# Substitutions in an antibody Fv against mono-oxygenase ydhR

The target is mono-oxygenase ydhR from Palleronia: MHALIRFDTTDADAFLDAYASASERRDQAGLTQLQLWREQGTSAVWGLYDVADREKVAEWLSSETGLRNTLSGTEAHYLGTV

The starting Fv, numbered sequentially along each chain: VH: QVQLQESGPGLVKPSETLSLTCTVSGGVSIRDFPSVGWIRQPPGKGLEWIGSIYYGGITNYNPSLKSRVTISVDTSKNQFSLKMNSMTAADTAVYYCARPWYLIIGLPNPRISNEIDYWGQGTLVTVSS VL: QSALTQPPSVSGAPGQRVAISCTGSSANIGANQWVHWYQQLPRTAPKLLIYGNKNRPSGVPDRFSGSQSGTSASLVITGLQPEDEADYFCQSWDNSLEAIVFGTGTKVTVL

In silico complex, binder last:
Amino acid sequence: MHALIRFDTTDADAFLDAYASASERRDQAGLTQLQLWREQGTSAVWGLYDVADREKVAEWLSSETGLRNTLSGTEAHYLGTV
Amino acid sequence: QVQLQESGPGLVKPSETLSLTCTVSGGVSIRDFPSVGWIRQPPGKGLEWIGSIYYGGITNYNPSLKSRVTISVDTSKNQFSLKMNSMTAADTAVYYCARPWYLIIGLPNPRISNEIDYWGQGTLVTVSS
Amino acid sequence: QSALTQPPSVSGAPGQRVAISCTGSSANIGANQWVHWYQQLPRTAPKLLIYGNKNRPSGVPDRFSGSQSGTSASLVITGLQPEDEADYFCQSWDNSLEAIVFGTGTKVTVL
């Protein structure tokens, strides 16, 4: 199953540094990064992931304090194939 | 260190409008907050969320209060405010400004996290004749 | 009335374990919404104690723990200390109200 996550940031470079440092915790949450994009014209960062466990992903998003300091909000969508 | 401080009158007459301001300090801009909001607590009683304004200007108010409440942001002064019309004795409370977090997962039935990680000191507002 | 119900009070001696329940409904905790907890020391503002059901902010001792099951959540304090005497509130999101809701509050007394 896939997740599309928008990270609302005020400083995309600071977020991307913190994000790179969180790779082990993302792996433990069962996220496999398929794409990572910076939205043109804003500081938002988008990630597309293959997801093993919705509950672990939700826990990671709710608890990851290193990213939290670089974020103004987060929105995640779980996607199925049609 | 993010600091929030309420200011405004401590006494309001019945039927009048309450106007409170929250000043944000500690080297941060209110533009960087995920949201801002107001919570109140009648003396000796529990907490009641009044409303929040989110990144992008979207407002959400407690349904029981929304007809008399307006929350607004002034980024140039690093402040946000509460205006509450038609005050009664039941509105006597400590009023807190606050910074709720913002996490939304899964639509149309989203899982939402908006814990309040910063609180002002609170200001007592008494409504009496 | 309140969408989240807590016992009005609980008590324990120093070193003991106390538990505070937070009972919600299918519109909030039962809809898999997160539960957060606040500690309010006398004459002070509330302070975030637990977020996302079980996570502790920096500076909160590990004797505070949270859990969620079904339509309810629980805050547990182990090794109770005199400074834990305070009011404790749970918080969640209510889908029906489209609102932040707080629990009724629990006073913890250290004997």
């Amino acid at each position: 199953m896939h997740a599309l996550i928008r990270f609302d940031t005020t400083d995309a470079d600071a977020f991307l540094d913190a994000y790179a440092s969180a790779s082990e915790r993302r792996d433990q949450a069962g996220l496999t990064q398929l794409q990572l994009w910076r939205e043109q014209g804003t500081s938002a960062v988008w990630g597309l992931y293959d997801v093993a466990d919705r509950e672990k992903v939700a826990e990671w998003l709710s608890s990851e304090t290193g990213l939290r300091n670089t974020l103004s909000g987060t929105e995640a969508h779980y996607l199925g194939t049609v | 260190q993010v600091q929030l401080q309420e200011s405004g009158p401590g006494l309001v007459k019945p039927s009048e409008t309450l106007s409170l301001t929250c000043t944000v300090s500690g080297g941060v801009s209110i533009r960087d907050f995920p949201s801002v909001g107001w919570i109140r607590q009648p003396p000796g009683k529990g907490l009641e969320w009044i409303g929040s304004i989110y990144y992008g200007g979207i407002t959400n108010y407690n349904p029981s209060l929304k007809s008399r409440v307006t929350i607004s942001v002034d980024t140039s002064k690093n402040q946000f405010s509460l205006k509450m019309n038609s005050m009664t004795a039941a509105d006597t409370a400590v009023y807190y400004c606050a910074r709720p977090w913002y996490l939304i997962i899964g639509l149309p039935n989203p899982r939402i996290s908006n814990e309040i990680d910063y609180w002002g000191q609170g200001t007592l507002v008494t409504v009496s004749s | 009335q309140s969408a989240l119900t807590q016992p009005p009070s609980v008590s324990g001696a120093p070193g003991q374990r106390v538990a505070i329940s937070c009972t919600g409904s299918s519109a909030n905790i039962g809809a898999n919404q997160w539960v957060h907890w606040y500690q309010q020391l006398p004459r002070t503002a509330p302070k975030l104690l637990i977020y996302g059901n079980k996570n502790r902010p920096s500076g909160v001792p590990d004797r505070f723990s949270g859990s969620q099951s079904g339509t309810s959540a629980s805050l547990v304090i182990t090794g109770l200390q005199p400074e834990d005497e305070a009011d404790y509130f749970c918080q969640s999101w209510d889908n029906s109200l489209e609102a932040i809701v707080f629990g009724t509050g629990t006073k913890v007394t250290v004997l």

All structures and outcomes here are computed, with each verdict on binding drawn from a predicted interface score rather than a measurement.

## CDR-H3 and the neighbouring light chain

What does heavy Leu103→Tyr do to the starting design, our first template? It ranks far lower. Leu103, in CDR-H3, packs against target Leu61, Ser62 and Thr74, whereas the tyrosine version cannot be placed reliably on the target. A long ring with a polar tip probably fits poorly in this space.

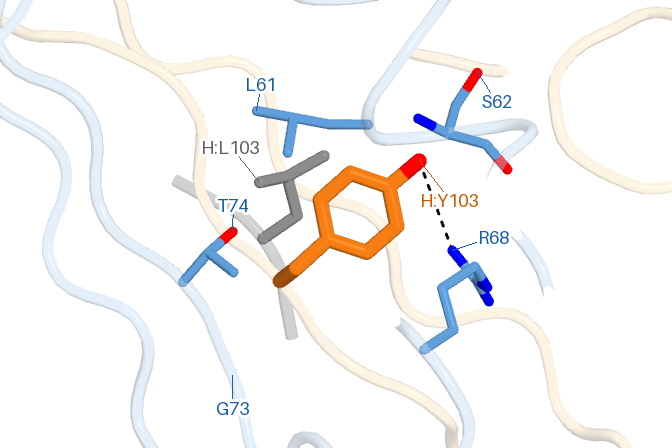
Heavy Leu103→Tyr near target Leu61, Ser62 and Thr74, with the old side chain gray, the new one orange and target residues blue. Each close-up shows one of several predicted models, with close polar atoms joined by dashes; the discussion ignores those that don't recur across predictions.

How does light Tyr51→Asn compare? Predicted affinity is about the same, and the template stays. In CDR-L2, the tyrosine rests against target Arg68, while asparagine hydrogen-bonds to the backbone of target Ser62. The new polar contact may make up for the lost packing.

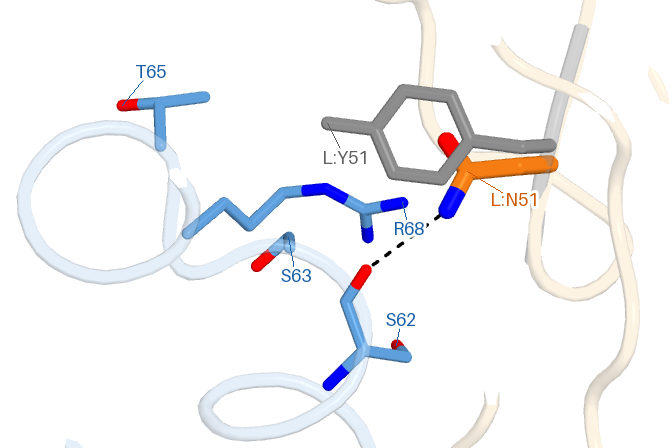
Light Tyr51→Asn with target Ser62, Ser63, Thr65 and Arg68.

What happens with heavy Tyr102→Asp/Ile104→Val and light Asn32→Asp/Asn55→Arg? The design is far inferior by the score, with no dependable binding geometry. In the template, heavy Tyr102 and Ile104 form backbone hydrogen bonds to the target strand at Thr74 and Ala76. Light Asn55 packs against target Ser63, and light Asn32 grazes target Glu55. The new charges could be disruptive, but this design cannot separate their effects.

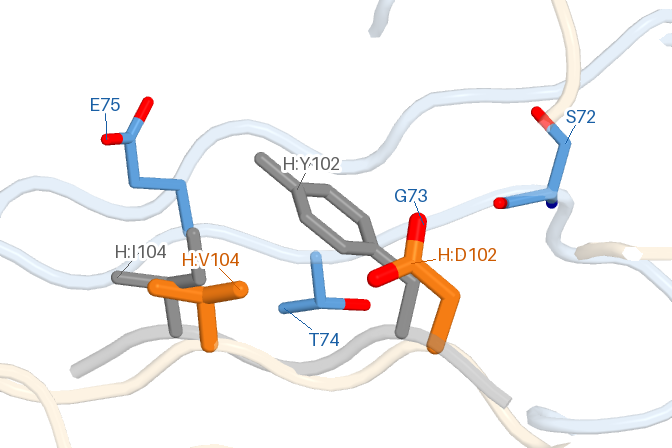
Heavy Tyr102→Asp/Ile104→Val along target Ser72, Gly73, Thr74 and Glu75.

## The charged side chains of CDR-H3

Where does heavy Glu115→Asp rank? It ranks higher and becomes the template. Either acid forms a salt bridge with target Arg68, but aspartate is one carbon shorter. New hydrogen bonds also appear, from heavy Trp101 to the target Leu71 backbone and from heavy Tyr102 to target Asp8. The shorter bridge may let the loop settle more closely.

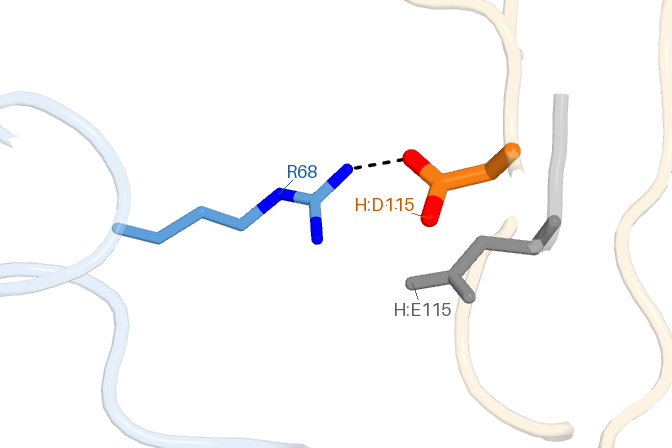
Heavy Glu115→Asp beside target Arg68.

What follows from heavy Arg111→Tyr? Predicted affinity is lower, so arginine stays. Its salt bridge to target Glu55 gives way to a glancing contact, and light Asn55 loses a hydrogen bond to the target Ser62 backbone. Heavy Asp32 gains packing on target Thr10, but that apparently cannot replace the charge pair.

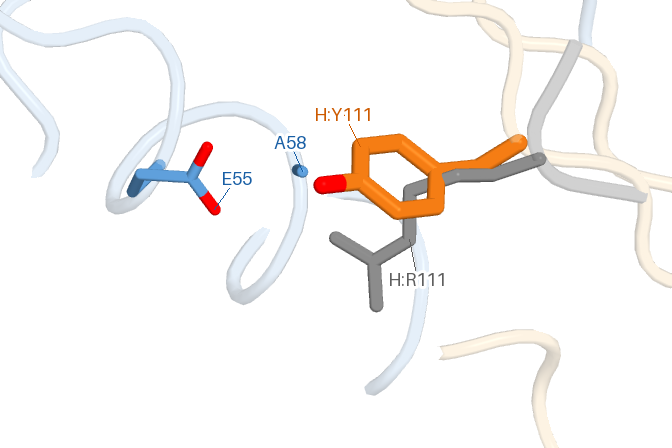
Heavy Arg111→Tyr near target Glu55 and Ala58.

## CDR-H3 along the target strand

How does heavy Tyr102→Leu fare? The score puts it about level with the template, which is retained. Leucine gives up tyrosine's hydrogen bonds to target Arg6 and Asp8 and its packing on Gly73, but keeps the backbone pairing with Ser72 and Thr74. Heavy Tyr55 picks up Arg6, and heavy Trp101 covers Gly73. The backbone seems to matter more here than the ring.

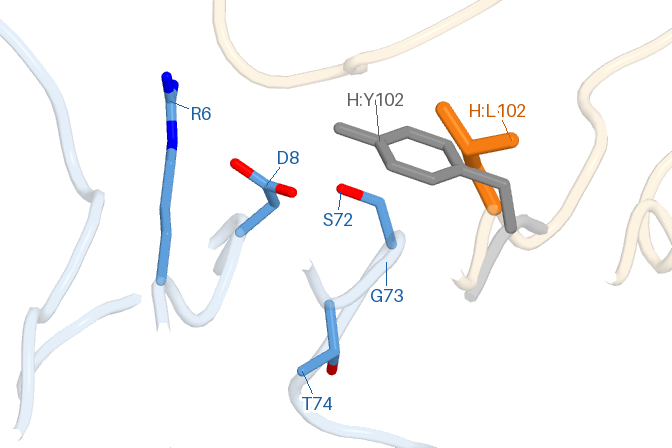
Heavy Tyr102→Leu with target Arg6, Asp8, Ser72, Gly73 and Thr74.

What comes of heavy Arg99→Pro/Tyr102→His/Ile105→Leu/Leu107→Val? This design ranks far lower, and its position on the target is uncertain. In the template, Arg99 brushes target Ser72, Tyr102 pairs with the strand, Ile105 packs against target Ala58, Leu61 and Tyr78, and Leu107 meets target His77. Proline could distort the loop's base, though any of these substitutions might contribute.

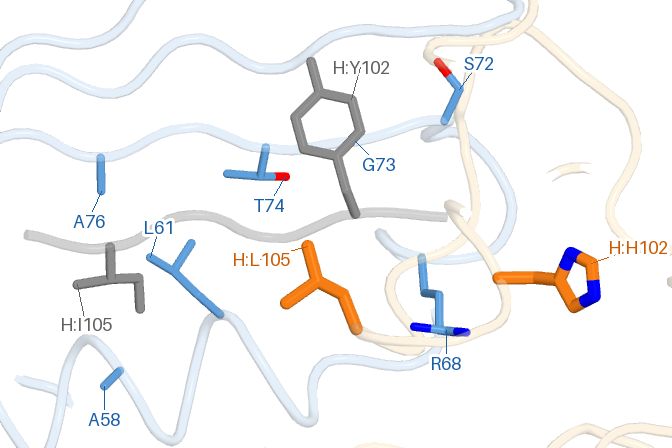
Heavy Tyr102→His/Ile105→Leu, overlaid on the template's pose near target Ala58, Leu61, Gly73 and Thr74.

And heavy Pro34→Ile/Ile105→Val/Asp115→Val with light Lys54→Arg? The combination is inferior by the score. Heavy Val115 has no charge to pair with target Arg68, although heavy Asp117 takes up a salt bridge there. The smaller heavy Val105 touches target Ala76 and Tyr78 but no longer reaches Ala58 or Leu61. Heavy position 34 moves from target Ser72 to Asp8, while light Arg54 preserves the bridge to target Glu59. The losses at heavy 105 and 115 are plausible causes, but neither is isolated.

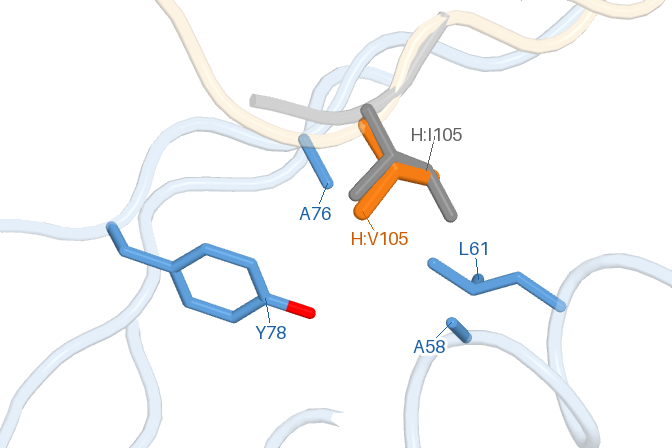
Heavy Ile105→Val among target Ala58, Leu61, Ala76 and Tyr78.

What is the effect of heavy Trp101→Phe? Predicted affinity is higher, and the substitution is carried forward. Phenylalanine keeps the packing on target Arg68, Leu71 and Ser72 and adds Gly73, while heavy Asp32 and Phe33 gain contact with target Thr10. The tryptophan's hydrogen bond to the Leu71 backbone goes, as do heavy Tyr102's contacts with target Asp8 and Gly73. A smaller ring may simply seat better.

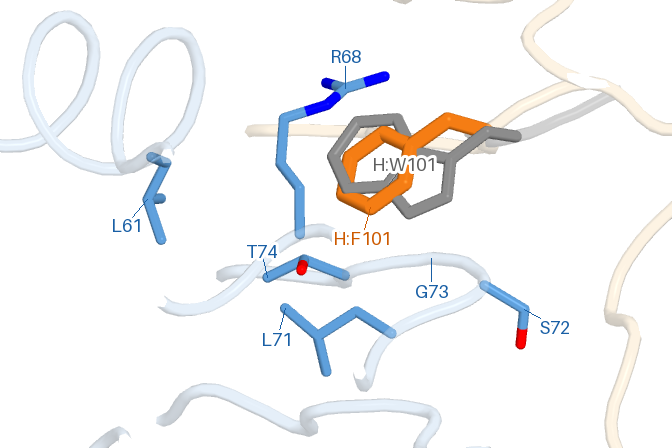
Heavy Trp101→Phe against target Arg68, Leu71, Ser72 and Gly73.

How does heavy Gly106→Lys score? It is superior and joins the template. Glycine offers only a backbone hydrogen bond to target Ala76. Lysine keeps that bond and lays its long side chain against target Glu75 and His77, although heavy Ile105 loses its packing on Ala76. The added surface probably helps, and the positive charge may suit Glu75, though no salt bridge is modelled.

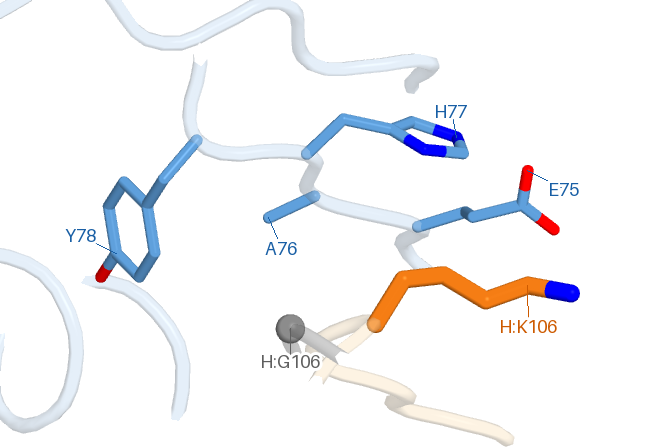
Heavy Gly106→Lys beside target Glu75, Ala76, His77 and Tyr78.

What about heavy Tyr55→Glu/Phe101→Ile with light Asn32→Thr/Arg56→Leu? Predicted affinity is far lower, and no trustworthy arrangement of the complex emerges. Of the replaced residues, only heavy Phe101 has substantial contacts, with target Arg68 and Leu71 through Gly73. Light Asn32 skims target Glu55, and the others make no lasting contact. Losing the flat ring is the natural suspect, but it is not tested alone.

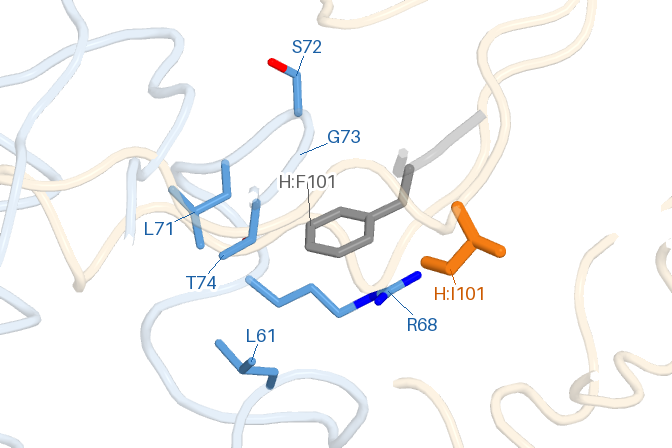
Heavy Phe101→Ile, overlaid on the template's pose near target Arg68, Leu71, Ser72 and Gly73.

What does heavy Tyr102→Asp do by itself? It ranks far lower. The binder shifts, and Asp102 forms a salt bridge with target Arg68 in place of the backbone pairing with Ser72 and Thr74. Heavy Phe33 also leaves target Thr10. Since leucine is tolerated here, the acid looks like the problem, perhaps repelled by target Asp8 or drawn out of register by Arg68.

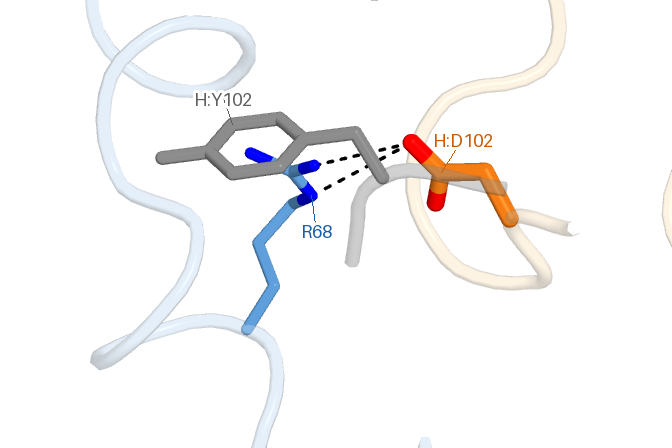
Heavy Tyr102→Asp near target Arg68, with the old binder overlaid on the new pose.

## CDR-H1 and the surrounding loops

Where does heavy Pro34→Leu land? It is far inferior by the score. This CDR-H1 proline packs against target Asp8 and Ser72, whereas leucine keeps only Ser72. Heavy Phe33 loses target Thr10, and heavy Asp117 loses a salt bridge to target Arg68. With its present neighbours, proline may be holding the loop in a useful shape.

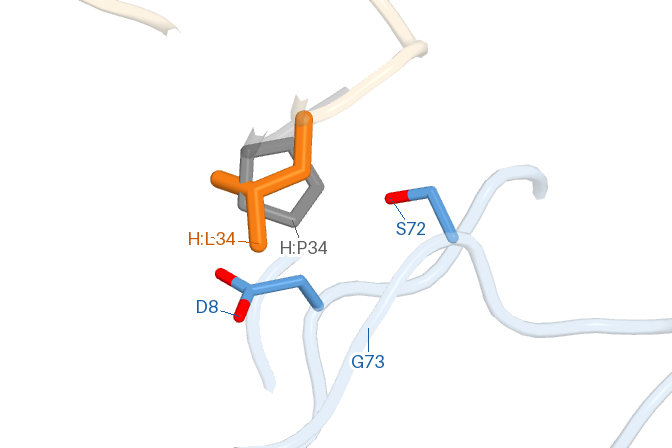
Heavy Pro34→Leu near target Asp8, Ser72 and Gly73.

How do heavy Leu103→Phe/Ile104→Leu/Ile105→Leu and light Tyr51→Phe work together? The design ranks far lower. Heavy Phe103 loses target Thr74, Leu104 loses target Glu75 and the backbone bond to Ala76, and Leu105 retains only target Ala58. Light Phe51 trades target Ser62 and Arg68 for Ser63. All these side chains are hydrophobic, so shape may be at fault. Isoleucine's branching near the backbone favors an extended strand, but no single substitution can be blamed.

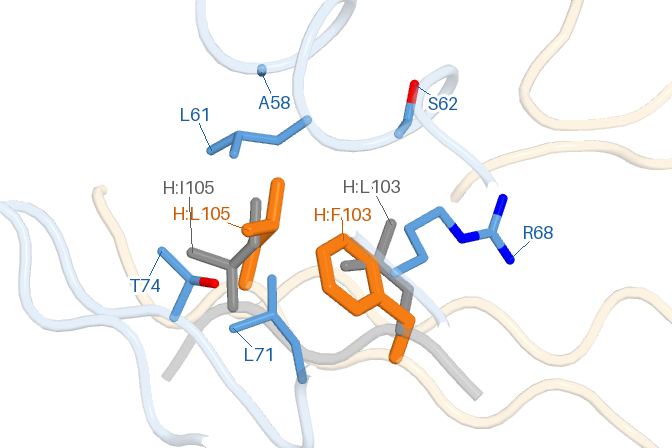
Heavy Leu103→Phe/Ile105→Leu near target Ala58, Leu61, Ser62 and Thr74, with the old binder overlaid on the new pose.

What results from heavy Pro100→Ser? Predicted affinity is lower. Either residue makes only faint contact with target Ser72, so the effect is probably indirect, through a more flexible CDR-H3. Heavy Tyr102 regains target Asp8 and Gly73, but heavy Asp32 and Phe33 leave target Thr10, and heavy Arg99 leaves Ser72.

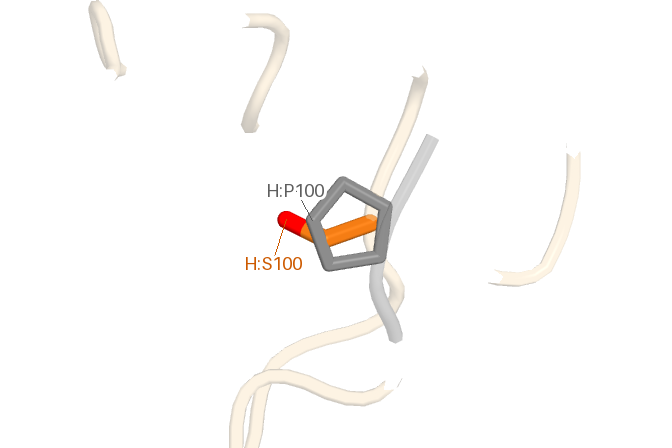
Heavy Pro100→Ser, with no target residue close enough to be drawn.

How does the score treat heavy Val28→Ile/Arg99→Tyr/Ile104→Tyr with light Tyr51→Thr? The design is far inferior and has no well-defined placement. In the template, heavy Val28 meets target Thr10, heavy Arg99 meets Ser72, and light Tyr51 rests on Ser62 and Arg68. Heavy Ile104 pairs with the target strand and packs against Glu75. The new rings might crowd CDR-H3, but the cause remains unresolved.

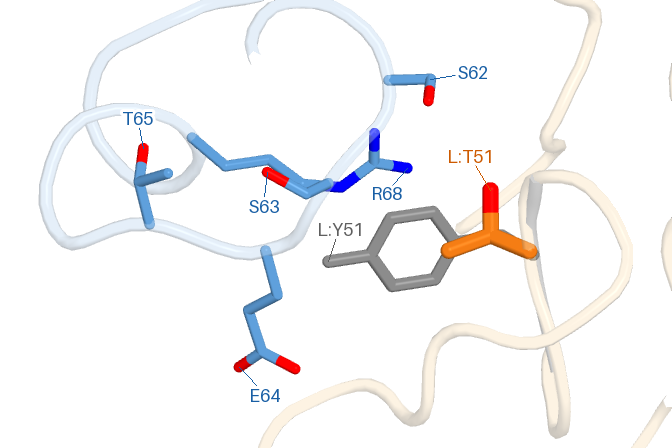
Light Tyr51→Thr, overlaid on the template's pose near target Ser62, Ser63, Thr65 and Arg68.

What does heavy Tyr55→Ala change? Its rank is essentially unchanged, and the template stays. Neither side chain holds a persistent target contact at this CDR-H2 position, which probably explains why the ring is dispensable.

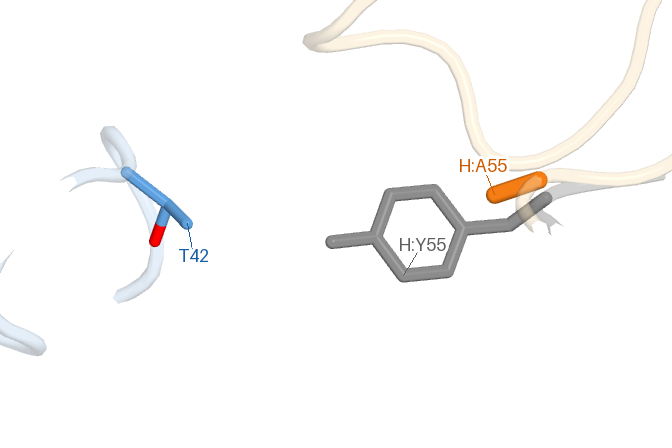
Heavy Tyr55→Ala near target Thr42.

What happens with heavy Asp32→Gly/Pro34→Leu/Pro100→Ser/Asn109→Lys? The design ranks higher and becomes the template. Gly32 gives up aspartate's contacts with target Thr10 and Ser72. Leu34 and Ser100 only graze Ser72, and position 109 has no stable contact before or after. Heavy Phe33 moves from target Thr10 onto Asp8, Thr42 and Ala44, while heavy Arg99 and Leu103 lose packing on target Ser72 and Thr74, respectively. Both proline replacements rank lower alone, so context matters. Glycine may free CDR-H1 to reposition Phe33, but the gain belongs to the whole set.

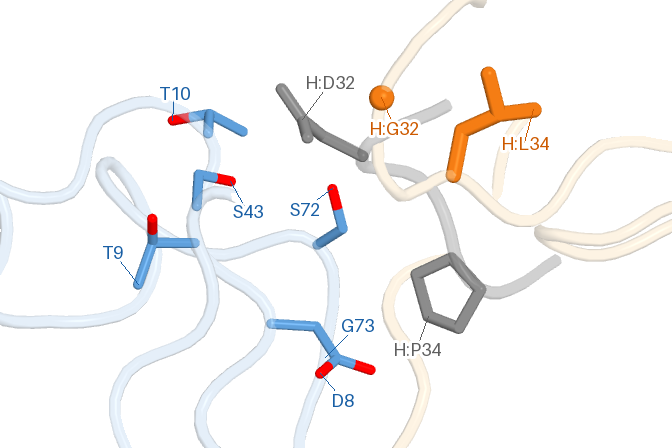
Heavy Asp32→Gly/Pro34→Leu near target Asp8, Thr10, Ser43 and Ser72.

## The interface as a whole

That design is the best overall, ranking far higher than the start with a confidently predicted interface. It carries heavy Asp32→Gly/Pro34→Leu/Pro100→Ser/Trp101→Phe/Gly106→Lys/Asn109→Lys/Glu115→Asp and an unchanged light chain.

Its sequence is: VH: QVQLQESGPGLVKPSETLSLTCTVSGGVSIRGFLSVGWIRQPPGKGLEWIGSIYYGGITNYNPSLKSRVTISVDTSKNQFSLKMNSMTAADTAVYYCARSFYLIIKLPKPRISNDIDYWGQGTLVTVSS VL: QSALTQPPSVSGAPGQRVAISCTGSSANIGANQWVHWYQQLPRTAPKLLIYGNKNRPSGVPDRFSGSQSGTSASLVITGLQPEDEADYFCQSWDNSLEAIVFGTGTKVTVL

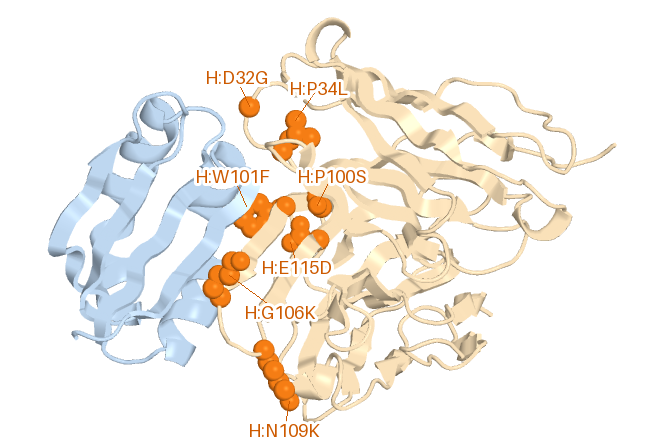
The final complex, with the target pale blue, the binder pale orange and side chains that differ from the start as orange spheres.

The predictions favor a CDR-H3 that pairs its backbone with target Ser72, Thr74 and Ala76 through heavy positions 102, 104 and 106. Along this stretch they prefer phenylalanine at 101, tyrosine or leucine at 102, leucine at 103 and lysine at 106. Isoleucine remains the supported choice at 104 and 105, although alternatives appear only in combinations.

Around that core, the predictions favor matched charges: the short heavy Asp115 for target Arg68 and heavy Arg111 for target Glu55. The best model also pairs light Lys54 with target Glu59, sets light Trp34 against target Ser62, and packs heavy Phe33 on target Asp8, Thr42 and Ala44. Light 51 tolerates asparagine, and heavy 55 tolerates alanine.

The predictions argue against aspartate at heavy 102, tyrosine at heavy 103 or 111, and replacing heavy Pro34 with leucine or Pro100 with serine in isolation. They favor added contact where the backbone pairing with the target strand stays intact.